Designing a minibinder for Arp2/3 complex subunit 5

The site on actin-related protein 2/3 complex subunit 5 posed a problem of mixed chemistry. Aromatic and aliphatic side chains lay among glutamates and histidines on its helices, beside a largely polar loop. A binder had to cover the greasy parts without depriving the polar groups of hydrogen-bond partners.

Target sequence: MLKLADLLASNEATAALAALLAKAPVNARSQAVKDQALGQVLRVLMHVRGANGIESCIAALPEPLLDPLMKYIYRGFEVIQDNHAHLLTWHEKAVAKGQIGCVVRALTDRKRV

Starting binder, 75 residues: SRYEIAKEIVKMAETEPPEKTYEKIEKELEKASREDPKVKEEYEKNKDIIEEYKEEGKVPIKVIIILILIILPPP

All structures and effects on binding described here were computed, not measured.

The starting binder engaged the target through two helices. On helix 1, Y3, K7, V10 and E14 faced the target's stretch from H84 to E92. On helix 4, I61, K62, I65, I66 and L69 met a surface that included target F77, E78 and L88. Each new design was made from the incumbent, the best design so far, and compared with it.

1. Y3R with V10L was expected to reduce affinity. On helix 1, binder Y3 had hydrogen-bonded to target H91 and rested against H91 and E92, while binder V10 had touched target H84 and L88. Losing the ring or enlarging the valine could have spoiled that fit, but the variant could not be placed reliably. The starting binder remained the incumbent.

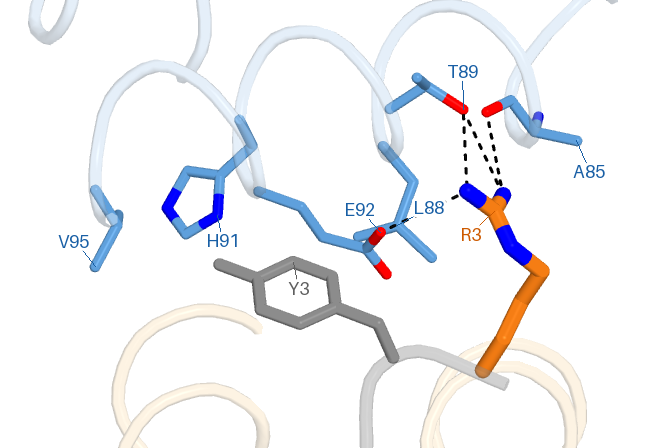
Y3R near target H91 and E92, with the old side chain in gray, the new one in orange and target residues in blue. In every panel, a dashed line is a polar contact in that particular model; the text counts only contacts that most of the models share.

2. Y3I, again paired with V10L, also lowered the expected affinity and was dropped. Isoleucine is hydrophobic but cannot replace tyrosine's hydrogen bond to target H91. The binding geometry was uncertain, and since both designs so far shared V10L, the loss could not be assigned to position 3.

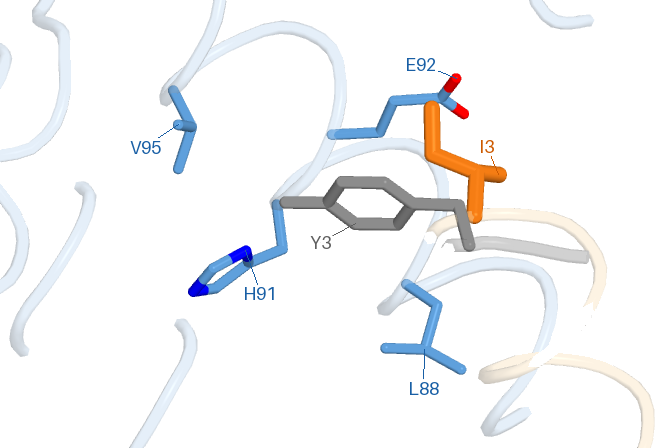
Y3I beside target H91 and E92, with the variant overlaid on the incumbent's pose.

3. E14D and I66L together were expected to reduce affinity, leaving the incumbent in place. Binder E14 had hydrogen-bonded to both the backbone and the side chain of target H84, and binder I66 had leaned on target L107. Aspartate, one carbon shorter, may have fallen short of the histidine, though no dependable structure emerged to show it.

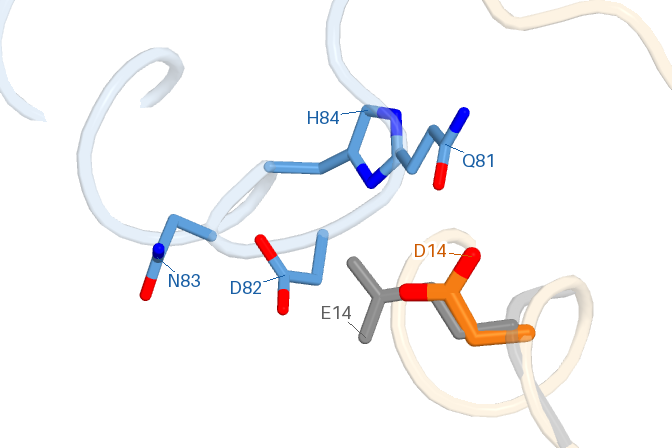
E14D near target D82, N83 and H84, with the variant overlaid on the incumbent's pose.

4. K11N, I61N and I65L were expected to enhance affinity greatly. On helix 4, I61 had rested against target F77 and H84. The new asparagine hydrogen-bonded to H84 and to the backbone of target E78 and I80. Binder position 11 only grazed target A85 before and after, and L65 made lighter contact than I65 had with target F77 and L88. Helix 1 gained packing against target A85, L88 and T89 but lost some against H84, and binder K62 lost its salt bridge to target E78. Pairing an amide with the target's backbone seemed the likeliest source of the gain, although I61N was never tested alone. All three changes were carried forward.

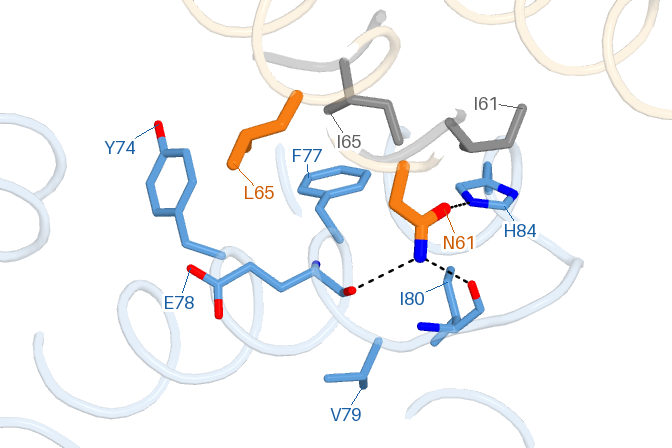
I61N and I65L among target F77, E78, I80 and H84, with the old binder overlaid on the new pose.

5. With A6L and P73I, expected affinity rose again. Binder position 6 kept its contact with target L88, now through a larger side chain. In the loop after helix 4, P73 had made no lasting contact, whereas I73 reached target V103. Binder N61 and L65 also settled against target F77, while binder L69 loosened from target L107. Burying more nonpolar surface plausibly helped, and both changes entered the incumbent.

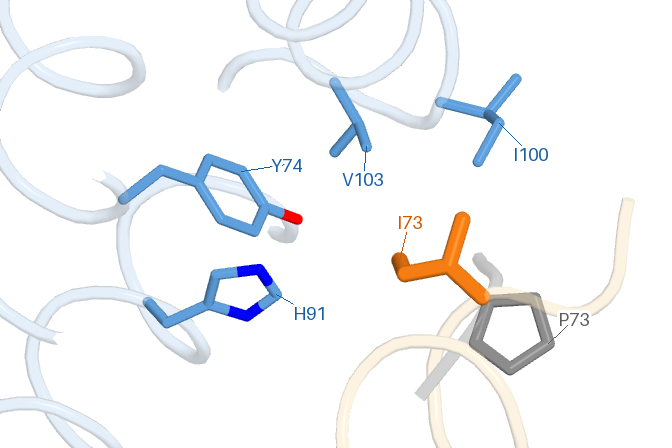
P73I near target I100 and V103.

6. V10T plus I64W was expected to reduce affinity sharply and was discarded. Binder V10 had nestled among target H84, A85 and L88, and binder I64 had also touched H84. Threonine might have buried an unpaired hydroxyl, or tryptophan might have crowded the histidine. The modelled complex was too uncertain to distinguish these possibilities.

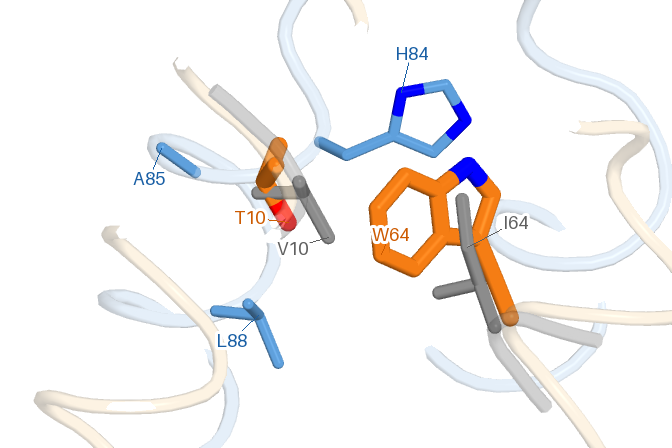
V10T and I64W with target H84, A85 and L88.

7. V10I, N11S and L72F brought a large fall in expected affinity, and none was kept. Binder V10 had fitted against target H84, A85 and L88, whereas N11 had only brushed target A85, and L72 target L88 and H91. Added bulk at position 10 or 72 was a possible cause, but the new contacts could not be established.

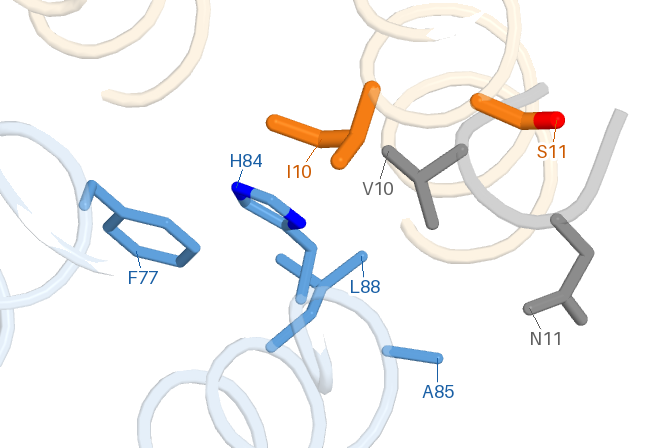
V10I and N11S facing target H84, A85 and L88.

8. V10A combined with L69K was expected to enhance affinity. Alanine only skimmed target H84, A85 and L88, where valine had packed, and K69 gave up leucine's faint contact with target L107. Elsewhere, binder L65 gained contact with target Y74. The changed residues' own contacts did not explain the gain, though a smaller residue at position 10 may have let the helices seat better. This design became the incumbent.

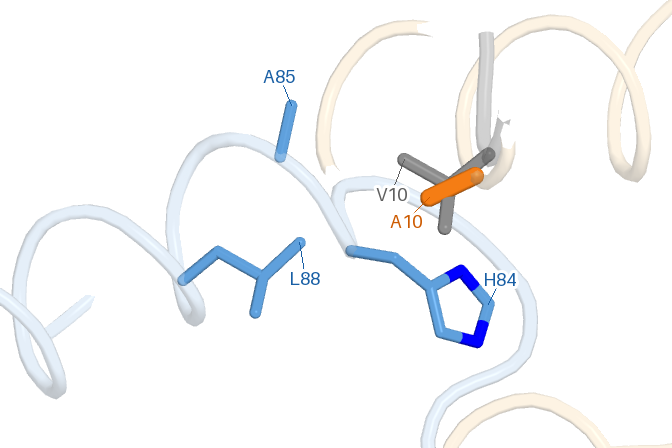
V10A opposite target H84, A85 and L88.

9. E4D with E55K was expected to leave affinity essentially unchanged. Binder E4 had sat near the like charge of target E92, and the shorter aspartate made no persistent contact. Position 55, on helix 3, did not engage the target with either side chain. The incumbent stayed.

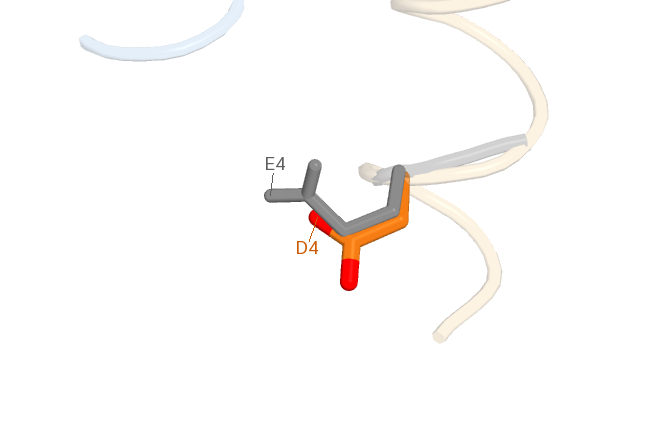
E4D, with no target residue close enough to be drawn.

10. E4D with E56K likewise made no appreciable difference to expected affinity and was not adopted. Binder position 56, also on helix 3, had no stable partner on the target before or after its charge was reversed. Withdrawing the acid at position 4 from target E92 again showed no benefit.

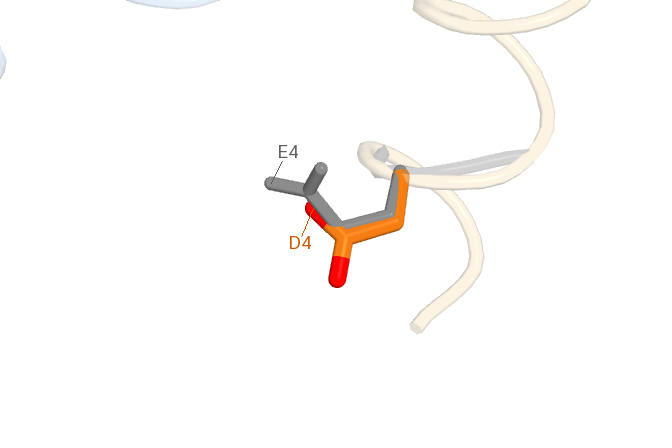
The binder's E4D change, with no target residue in drawing range.

11. L6N and A10V were expected to reduce affinity substantially, so the incumbent held. Binder N6 scarcely reached target L88, which leucine had covered, while the restored valine packed against target H84, A85 and L88. The binder shifted, and its L65 lost target Y74. That contact had appeared alongside A10, consistent with a small residue aiding the fit, but the lost hydrophobic contact at position 6 could have mattered as much.

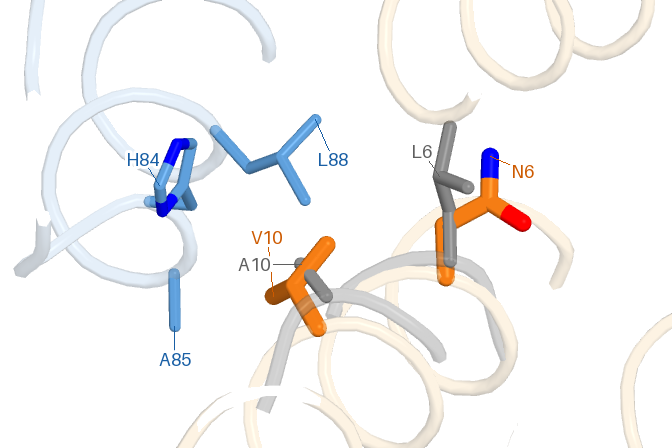
A10V and L6N beside target H84, A85 and L88.

12. Combining E4D, E55K and E56K left expected affinity about level, and the incumbent was retained. None of the new side chains made sustained contact with the target. Neither easing the apparent repulsion from target E92 nor making helix 3 more positive seemed to count for much.

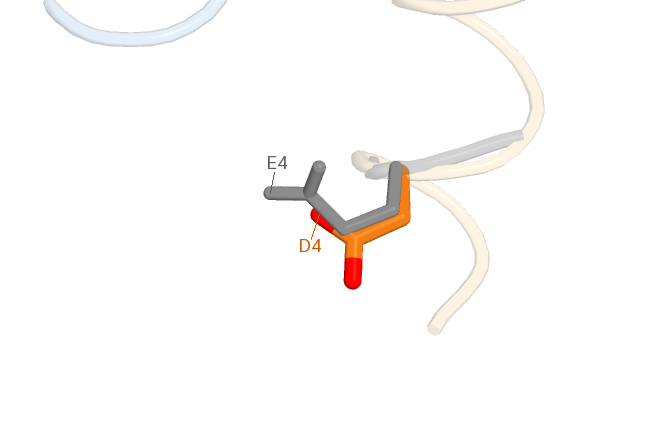
E4D on the binder, with no target residue near enough to show.

13. For Y3D with L65F, a large reduction in affinity was expected, and both were set aside. Binder Y3 had hydrogen-bonded to target H91, and binder L65 had fitted against target Y74, F77 and E78. Aspartate would have replaced a ring with a negative charge near target E92, and phenylalanine may have been too bulky for leucine's place. No trustworthy pose supported either explanation.

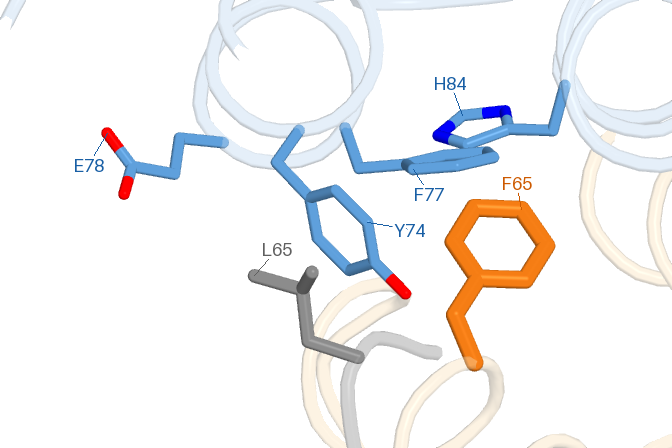
L65F near target Y74, F77 and E78, with the variant overlaid on the incumbent's pose.

14. E14R, N61G and L65F were expected to reduce affinity steeply and went no further. In the incumbent, E14 had hydrogen-bonded to the backbone of target N83 and H84, and N61 to the backbone of target F77, E78 and I80. Both had also bonded to the H84 side chain. Reversing one residue's charge and removing the other's side chain probably disrupted this network, although the variant's placement was unresolved and F65 could have contributed.

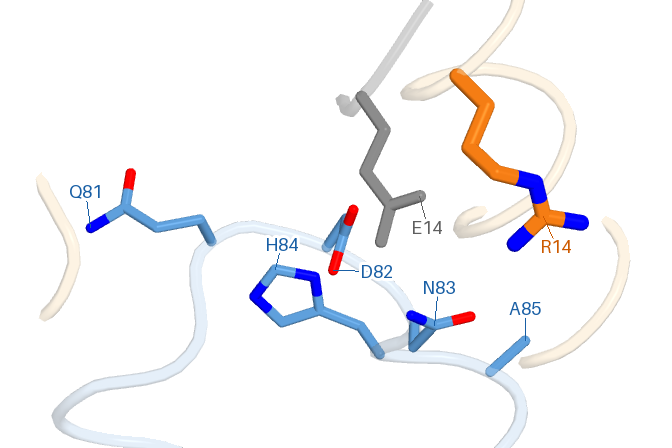
E14R near target D82, N83 and H84, with the variant overlaid on the incumbent's pose.

15. N61D, I68E and L72I cut expected affinity heavily, and the incumbent stood. Aspartate resembles asparagine in shape but lacks the amide that can donate hydrogen bonds to backbone carbonyls. Binder I68 had lain against target Y74, F77 and L88, an unfavorable setting for a glutamate, while L72 had made only glancing contacts. Either new charge could have been costly, but the model gave no clear binding arrangement.

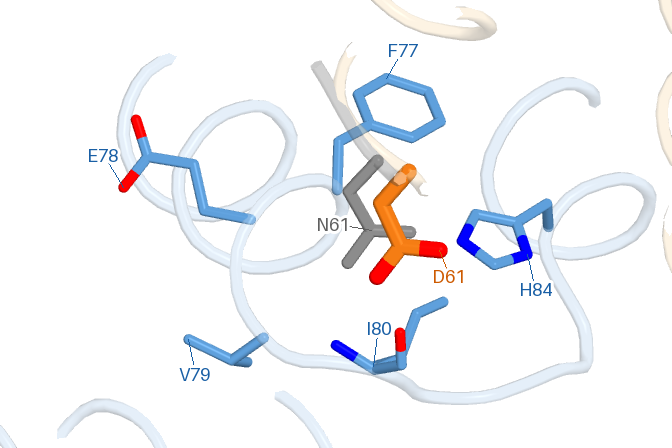
N61D among target F77, E78, I80 and H84.

16. L6V, K7N and P74F were expected to reduce affinity by a wide margin. Binder V6 still touched target L88. N7 kept contact with target A85 and L88 but lacked lysine's hydrogen bond to T89 and salt bridge to E92, and binder E14 lost its bonds to the target backbone. In the binder's terminal loop, the formerly unengaged position 74 now met target I100, and I73 gained target L107. The added packing apparently did not offset the polar losses, and the changes were dropped.

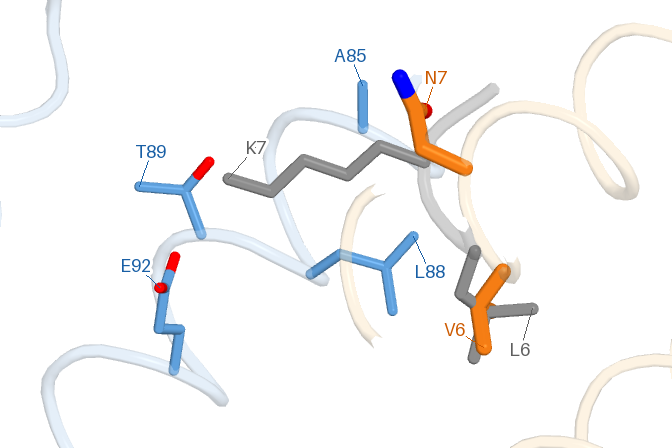
K7N and L6V with target A85, L88, T89 and E92.

17. E14W with L72F gave a much lower expected affinity and did not displace the incumbent. Binder W14 rested on target D82 but made none of glutamate's hydrogen bonds to N83 and H84. Binder F72 packed against target H91, which leucine had only brushed, while binder N61 lost its bonds to the backbone of target F77 and E78. Aromatic contact again seemed a poor trade for well-placed hydrogen bonds.

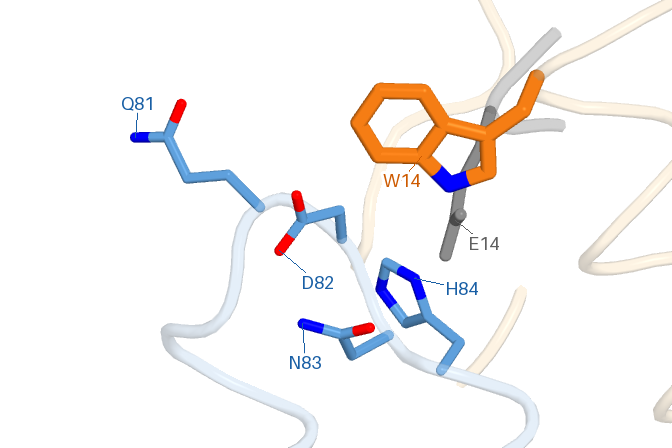
E14W beside target D82, N83 and H84.

Design 8 was the best overall, with far higher predicted affinity than the start and a confidently modelled interface. It carried A6L, V10A, K11N, I61N, I65L, L69K and P73I.

Final sequence: SRYEILKEIANMAETEPPEKTYEKIEKELEKASREDPKVKEEYEKNKDIIEEYKEEGKVPNKVILILIKIILIPP

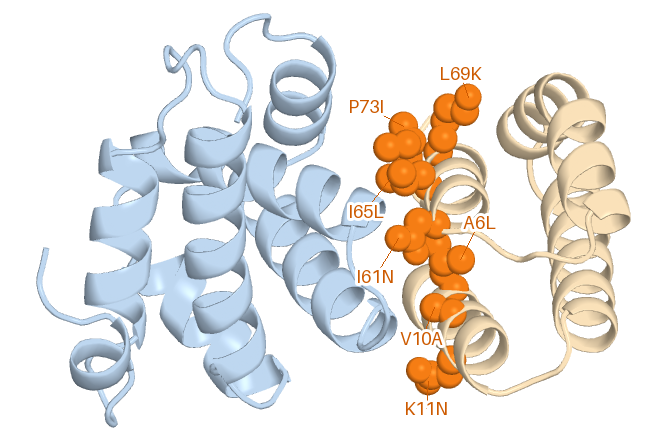
The final complex, with the target in pale blue, the binder in pale orange and side chains that differ from the start as orange spheres.

The predictions favored a binder with precise polar partners around target H84: a glutamate at binder position 14 and an asparagine at 61, each bonding to the histidine and to nearby backbone. Along helix 1, they favored keeping a lysine at 7 for target T89 and E92, and a tyrosine at 3 for target H91.

For nonpolar contact, they favored medium-sized aliphatic side chains: binder L6 on target L88, binder L65 and I68 on target Y74 and F77, and binder I73 on target I100 and V103, together with a small alanine at position 10. They disfavored designs that removed the polar partners, placed acids at 61 and 68, or introduced aromatic bulk at 64, 65 or 72. Shortening the acid at 4 and reversing charges on helix 3 made little predicted difference. Because every design combined changes, these preferences were firmer for the combinations than for any single residue.